Minibinder variants against a cyanobacterial response regulator

The binder covers a patch formed by two helices and the neighbouring loops of a response regulator from Cyanobacteriota. The patch mixes nonpolar side chains, several of them phenylalanines, with positively charged arginines and lysines.

Target sequence: MQQILIAEDEPRITAFVEKGLRKFGYDTTIANNGYEALQFAQTRPFDVILLDLGLPGKDGWFVLDEIRRLKQQALVIIVTARDGESDRAESMRRGASDYITKPFRFSDLLACIQVHLSHRV

Starting design, a helical minibinder of 92 residues: SKELEEKRKEFEELERRFLEVIKKYEGDPEGRKLLKKHKNDHDFLKALIKEAMELPESDPLFQLLKNEIKEFVKEFEEAIKRAVEEAERELQ

The predicted pose of the binder on its target:
């Protein structure tokens, strides 16, 4: 079962995304802040990391850089309320695989995950 | 189209229940403080309904969204009621 880290602090969003991803055959782990996200990324392998740049604790850009420094092989998909072309471009330059702005449709999130995982075959 | 209208009526009733909670507590100072903490909840609910309305009922995602909309409204009703009741007890 493919493993997804959900790095998001809004409880309604994390609960909904977890329920949806589990229904579609993924296993999920929730990190509510940047410290938890890095701790999980350091200790466990993931297939996908959904990262909100607005996480409390650690700057979301710092978390992204550290995930890439750790050589964690997960696809990193940014899911954030930050809606700027420069933030999208910067996240991609730092090694994100995709960028989804809030509010988002669950179907778009799911399709994004499925497409990127199919390309890793 | 009868299935689409039935779907629309069901989600409109769920949204109406959500808005009735807001209306019930917006006149109370403690209620207004609490509703402010939940200001994005209506936008979240509307986004779920919009996505659900775009799907056929046979789509597995439709059932997921429908169940989430029902649970979200129920949980919102209970959370606001509980928090207001706790605040009123603290003042006594």
């Amino acid at each position: 079962m493919q493993q997804i880290l959900i790095a998001e602090d809004e409880p309604r969003i994390t609960a909904f995304v977890e329920k949806g991803l589990r229904k579609f055959g993924y296993d999920t782990t929730i990190a509510n802040n940047g410290y938890e996200a890095l701790q999980f990324a350091q200790t466990r392998p993931f297939d996908v990391i959904l990262l909100d740049l607005g996480l409390p604790g650690k700057d979301g850009w710092f978390v992204l850089d550290e995930i890439r420094r750790l050589k964690q092989q997960a696809l990193v998909i940014i899911v954030t309320a930050r809606d700027g072309e420069s933030d999208r471009a910067e996240s991609m330059r730092r090694g994100a695989s995709d960028y989804i702005t809030k509010p988002f449709r669950f179907s778009d999130l799911l399709a994004c995950i499925q497409v990127h995982l199919s390309h890793r075959v | 189209s009868k299935e689409l209208e039935e779907k629309r009526k069901e989600f409109e009733e769920l949204e109406r229940r959500f808005l009735e909670v807001i209306k019930k507590y917006e006149g109370d100072p403690e209620g207004r403080k609490l509703l402010k903490k939940h200001k994005n909840d209506h936008d979240f609910l509307k986004a779920l309904i919009k996505e659900a309305m775009e799907l056929p009922e046979s789509d597995p995602l439709f059932q997921l969204l429908k169940n989430e909309i029902k649970e979200f409204v129920k949980e919102f009703e209970e959370a606001i009621k509980r928090a207001v009741e706790e605040a009123e007890r603290e003042l006594q």

Every structure here is computed, and every outcome rests on a prediction of the interface, not on a measured affinity.

The starting binder meets the target with its third and fourth helices. Binder F44, L48, L64, L65 and E68 surround target F16. Binder D41 pairs with target R12, binder E68 and E71 with target K19, and binder E54 with target R105, while binder E51 lies along target R105 to S107. Each mutant makes one swap in the reference, meaning the best design so far, and is compared with it.

1. L48→M, in binder helix 3, makes binding more likely by the model. The leucine rests against target F16, whereas the methionine has no consistent partner on the target. Nearby, binder F44 and A47 gain contact with target P103, and binder E71 loses its salt bridge to target K19. The benefit may be indirect, with the flexible side chain letting helix 3 settle against the target loop that holds P103. This mutant becomes the reference.

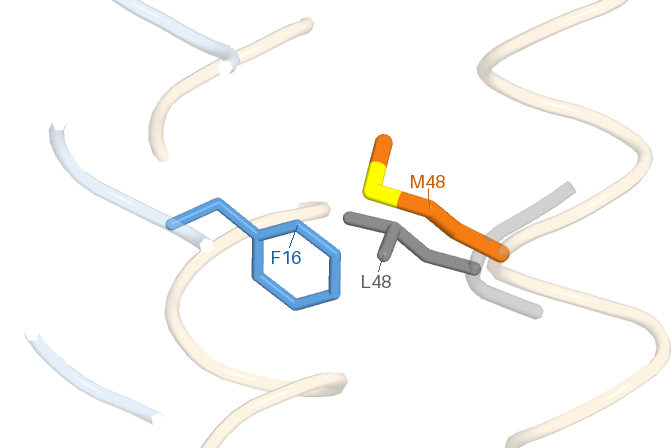
Binder L48→M beside target F16, with the old side chain in gray, the new one in orange and the target residue in blue. Dashes in these pictures mark polar contacts in a single prediction; the description keeps to bonds found in a majority of the models.

2. E68→I, in helix 4, leaves the design far less likely to bind, by the model. The glutamate both leans on target F16 and forms a salt bridge with target K19. Isoleucine offers nonpolar surface but no charge, so the missing ion pair is a plausible cause. The mutant cannot be placed reliably on the target, which leaves its contacts unknown. E68 stays.

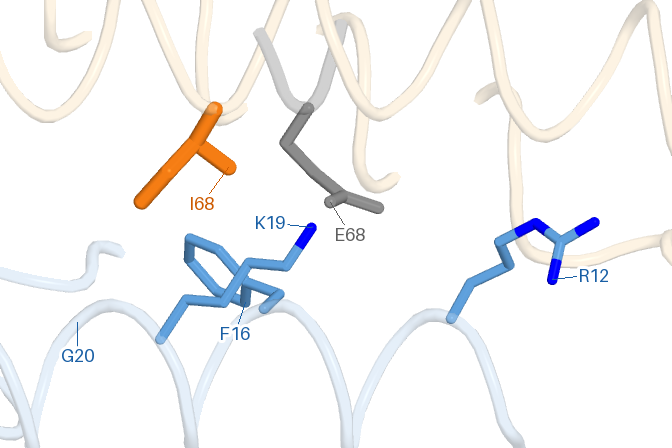
Binder E68→I with target R12, F16, K19 and G20.

3. With E68→A at the same site, the model rates binding as less likely. Alanine cannot pair with target K19 and has little reach toward target F16, and the predicted arrangement is again uncertain. The penalty is smaller than for isoleucine, perhaps because alanine suits a helix and adds no branched bulk. The reference is unchanged.

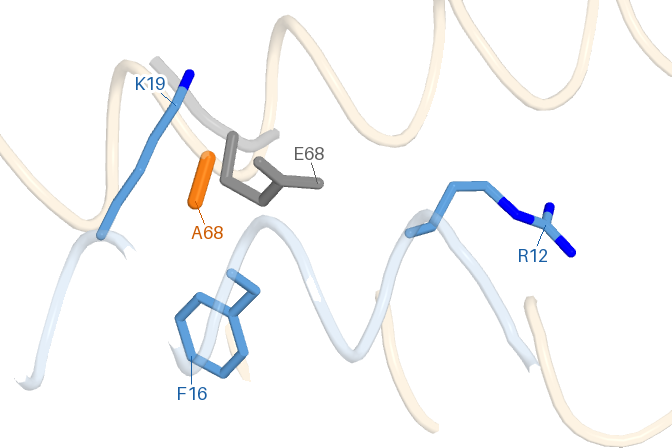
Binder E68→A with target R12, F16 and K19.

4. L65→K, also in helix 4, makes binding far less likely in the model. The leucine is part of the nonpolar cover over target F16. No dependable complex emerges with lysine, but it would presumably bring a charge into a spot shielded from water, and onto a face of the target that is already positive. L65 is kept.

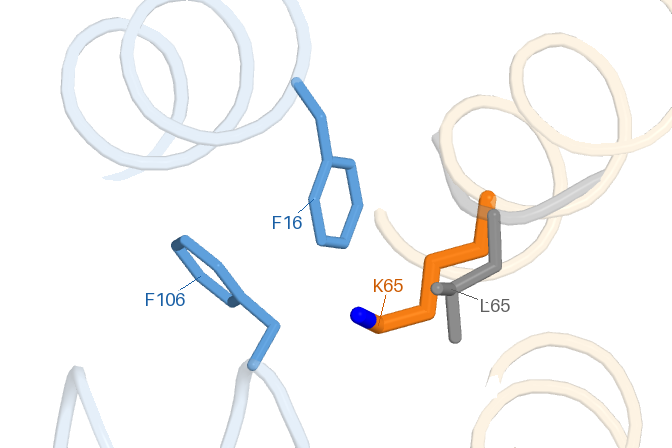
Binder L65→K, overlaid on the earlier design's pose, with target F16 and F106.

5. The helix 4 swap L64→F gives a mutant that the model finds more likely to bind. In the reference, the leucine touches target F16, K19 and G20. The phenylalanine keeps these and extends to target K23 and F106, although binder F44 loses touch with target I13. Glycine has no side chain, so target G20 probably leaves a hollow in the helix surface that a broad ring fills better than leucine. F64 joins M48 in the reference.

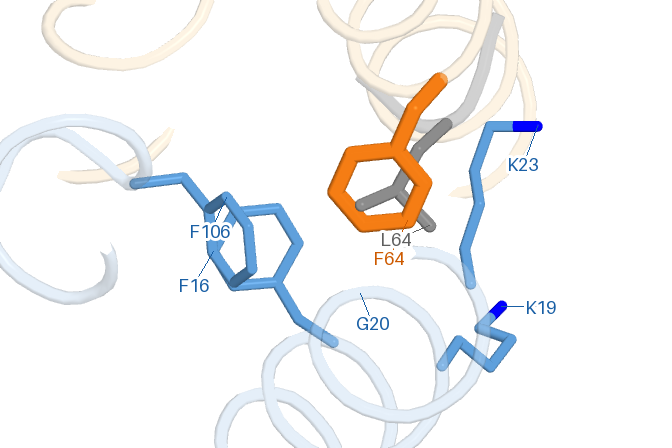
Binder L64→F among target F16, K19, G20, K23 and F106.

6. After E51→N in helix 3, modelled binding is far less likely. The glutamate lies against target R105 and F106, and hydrogen-bonds to the backbone of target F106 and S107 as well as to the S107 side chain. These residues begin a target helix, where exposed backbone NH groups welcome a negative charge. Asparagine is shorter and neutral and probably cannot cap the helix in the same way, though its placement is too uncertain to show this. The swap is dropped.

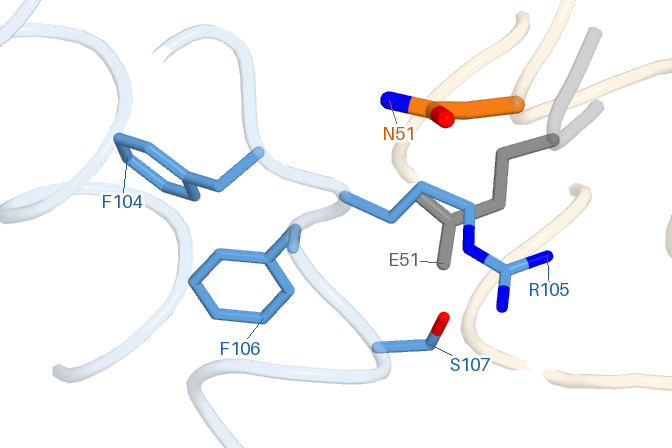
Binder E51→N with target F104, R105, F106 and S107.

7. E68→D shortens the helix 4 acid by one carbon, and by the model the design is less likely to bind. Like the glutamate, the aspartate touches target F16 and pairs with target K19, so the contacts do not explain the decline. The longer side chain may simply reach both partners with better geometry. The reference keeps its glutamate.

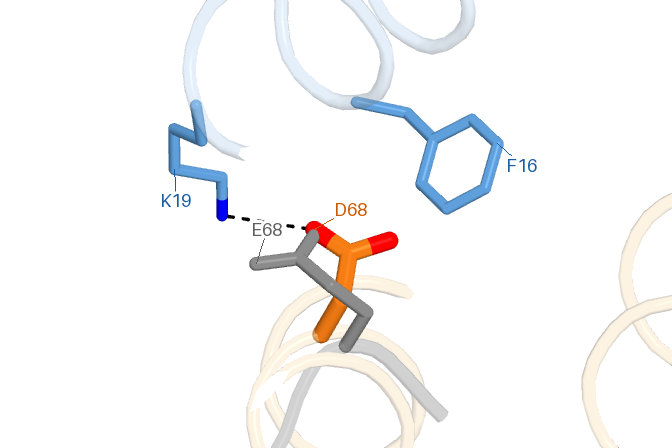
Binder E68→D beside target F16 and K19.

8. E51→K reverses a charge on helix 3, and the model judges the mutant far less likely to bind. Lysine cannot accept the hydrogen bonds that glutamate takes from target F106 and S107, and it would sit near the positive target R105. Both effects are inferred from chemistry, since the prediction settles on no clear binding arrangement. E51 remains.

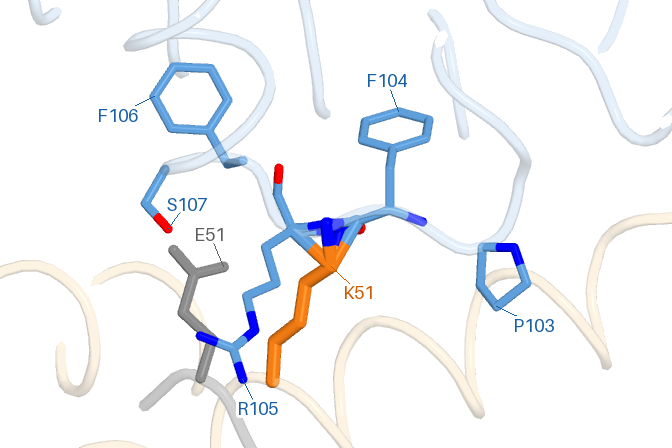
Binder E51→K with target P103, F104, R105, F106 and S107.

9. For F64→S in helix 4, binding comes out far less likely in the model. The ring spans target F16, K19, G20, K23 and F106, a surface that a small polar serine could hardly cover. The mutant's position on the target is unresolved. Taken with the leucine result, this suggests that the site rewards nonpolar bulk, and F64 is retained.

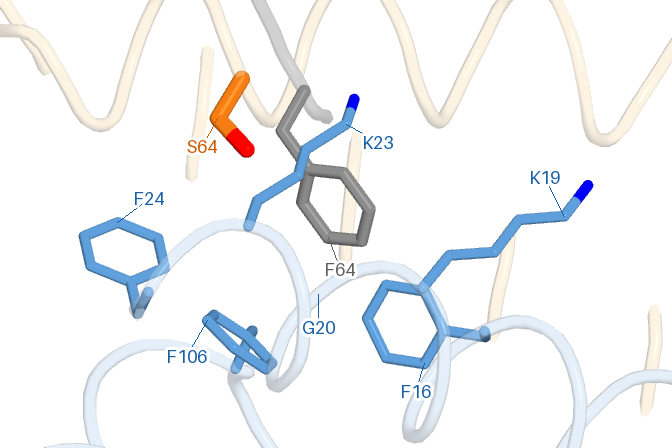
Binder F64→S with target F16, K19, G20, K23, F24 and F106.

10. E75→F, further along helix 4, leaves the design about as likely to bind as the reference, by the model. The glutamate only grazes target R12, while the phenylalanine lies against it. Aromatic rings can stack well on arginine, but here the closer contact brings no evident gain, possibly because a complementary charge is given up in exchange. The swap is not carried forward.

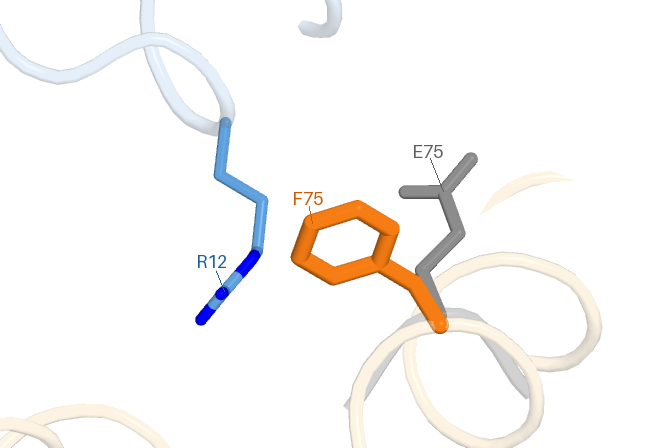
Binder E75→F beside target R12.

11. With F44→M in helix 3, the model finds binding far more likely. The phenylalanine contacts only target F16 in the reference, whereas the methionine fits against target I13, F16, P103 and F104. Elsewhere, binder H38 gains a hydrogen bond to target R12, and binder N40 now touches and hydrogen-bonds to target E10. A slim, flexible chain seems to enter the groove between the target's helix and loop better than a rigid ring, which may also draw the start of binder helix 3 closer. M44 enters the reference.

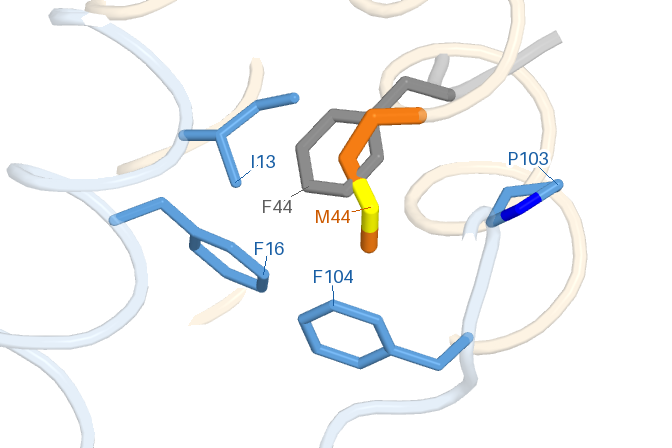
Binder F44→M among target I13, F16, P103 and F104.

12. E51→V, on helix 3 of this new reference, yields a mutant far less likely to bind according to the model. Valine's short, branched side chain cannot make the glutamate's hydrogen bonds to target F106 and S107, and no trustworthy complex is predicted. Neutral polar, positive and nonpolar replacements all fare badly here, which points to a need for the carboxylate. The reference stands.

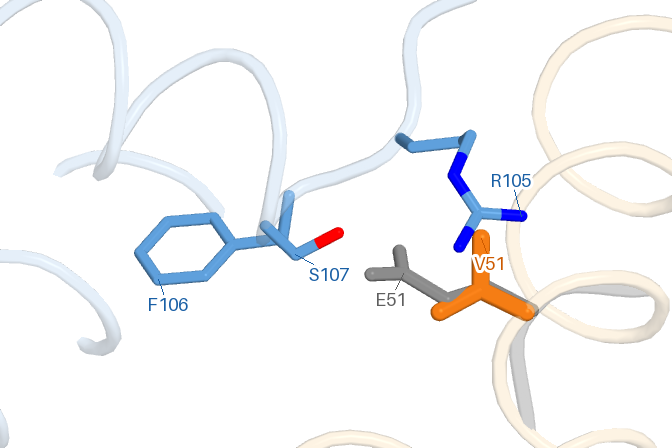
Binder E51→V, overlaid on the earlier design's pose, with target R105, F106 and S107.

13. E71→D in helix 4 leaves the modelled likelihood of binding essentially unchanged. The glutamate makes only glancing contact with target K19, while the aspartate forms a salt bridge to it, as binder E75 now does too. Binder E51, meanwhile, no longer lies against target F106. The changes may cancel, or extra ion pairs may add little at a lysine that binder E68 already serves. E71 stays.

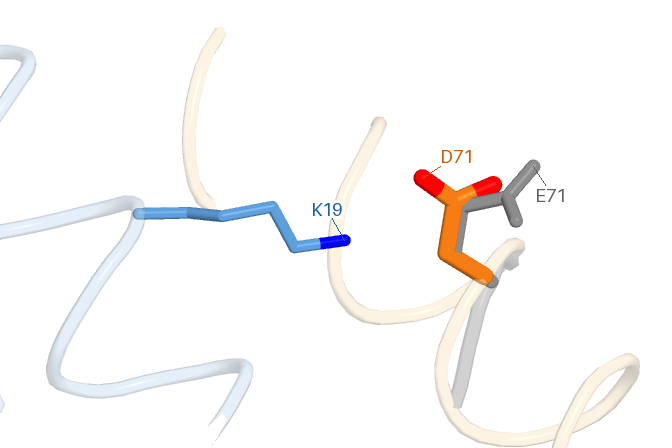
Binder E71→D beside target K19.

14. The model rates L34→F, in binder helix 2, as more likely to bind. The leucine has no lasting contact with the target, and the phenylalanine only brushes target R12. So light a touch does not readily explain the gain. The larger ring might support the binder residues around that arginine, but this is conjecture. F34 is added to the reference.

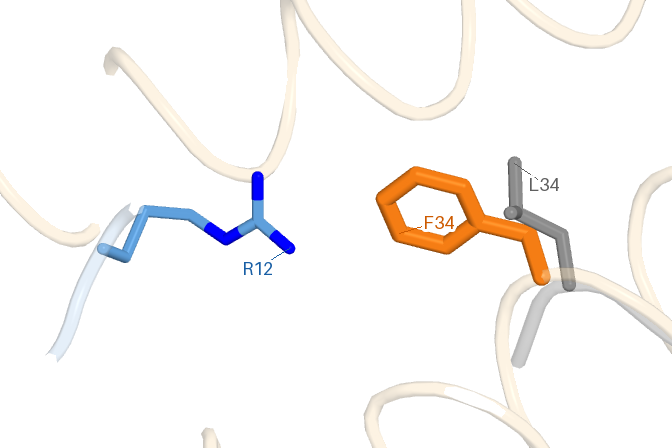
Binder L34→F beside target R12.

15. With E75→D in helix 4, binding is about as likely as before, by the model. In the current reference the glutamate rests against target R12, and the aspartate does the same. Since phenylalanine also makes little difference, this position appears tolerant of both size and charge. The reference keeps E75.

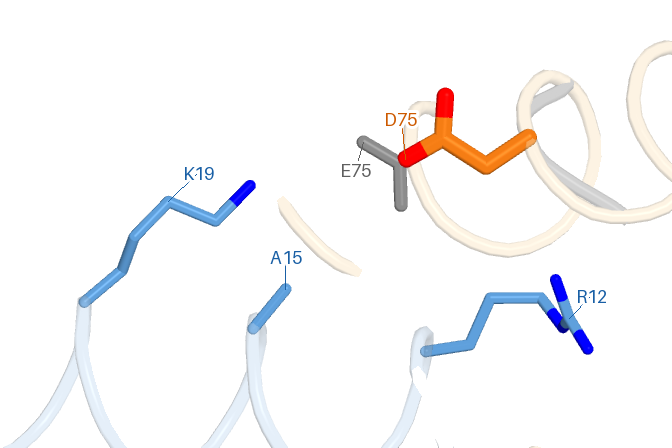
Binder E75→D with target R12, A15 and K19.

16. E68→W in helix 4 makes the design far less likely to bind, as the model sees it. Tryptophan keeps the glutamate's contact with target F16 and K19 and adds target A15, but the salt bridge to K19 disappears. Binder L61 gains contact with target F106, while binder N40 loses its hydrogen bond and contact with target E10, and binder D41 no longer sits near that like charge. The bulky ring may shift the whole binder, and the added contacts do not appear to repay the lost polar bonds. The swap is set aside.

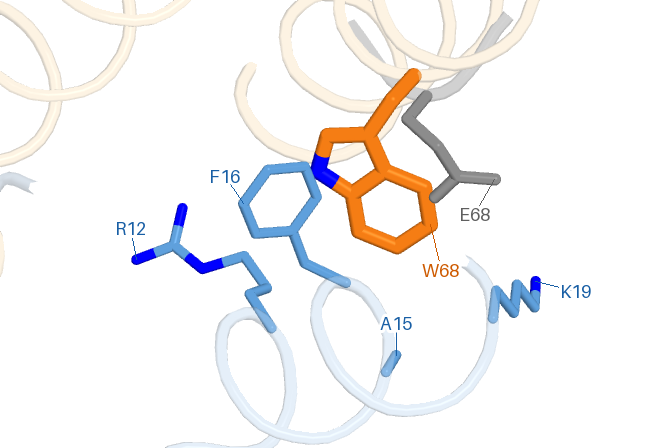
Binder E68→W with target R12, A15, F16 and K19.

The best design overall is mutant 14, which carries L34→F/F44→M/L48→M/L64→F. By the model, it is far more likely to bind than the starting design.

Final sequence: SKELEEKRKEFEELERRFLEVIKKYEGDPEGRKFLKKHKNDHDMLKAMIKEAMELPESDPLFQFLKNEIKEFVKEFEEAIKRAVEEAERELQ

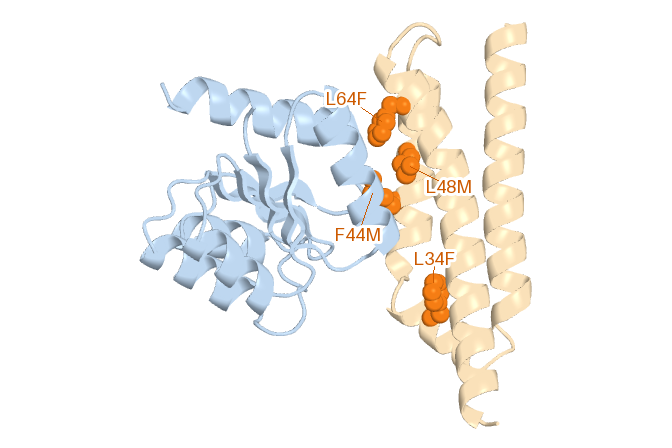
The whole final complex, with the target in pale blue, the binder in pale orange and the side chains that differ from the start as orange spheres.

Against this target, the predictions favor a closely fitted nonpolar core around target F16. On the binder, that means a flexible methionine at 44 reaching target I13, P103 and F104, an aromatic ring at 64 over target G20, and a leucine at 65. Binder M48, which does touch target F16 in the final complex, and binder F34 are each preferred to leucine, for less clear reasons.

Beside this core, the predictions favor two binder glutamates: E51, hydrogen-bonded to the start of the target helix at F106 and S107, and E68, which lies on target F16 while pairing with target K19. No replacement tried matches either, not even aspartate at 68. The final model also has polar links from binder H38 and D41 to target R12, binder N40 to target E10, and binder E54 to target R105, though no swap tests them directly.

The changes to avoid, by the model, are losing either key glutamate, returning to phenylalanine at binder position 44, and putting a small polar residue at 64 or a lysine at 65. The swaps tried at binder positions 71 and 75 make little predicted difference, even when they add a contact.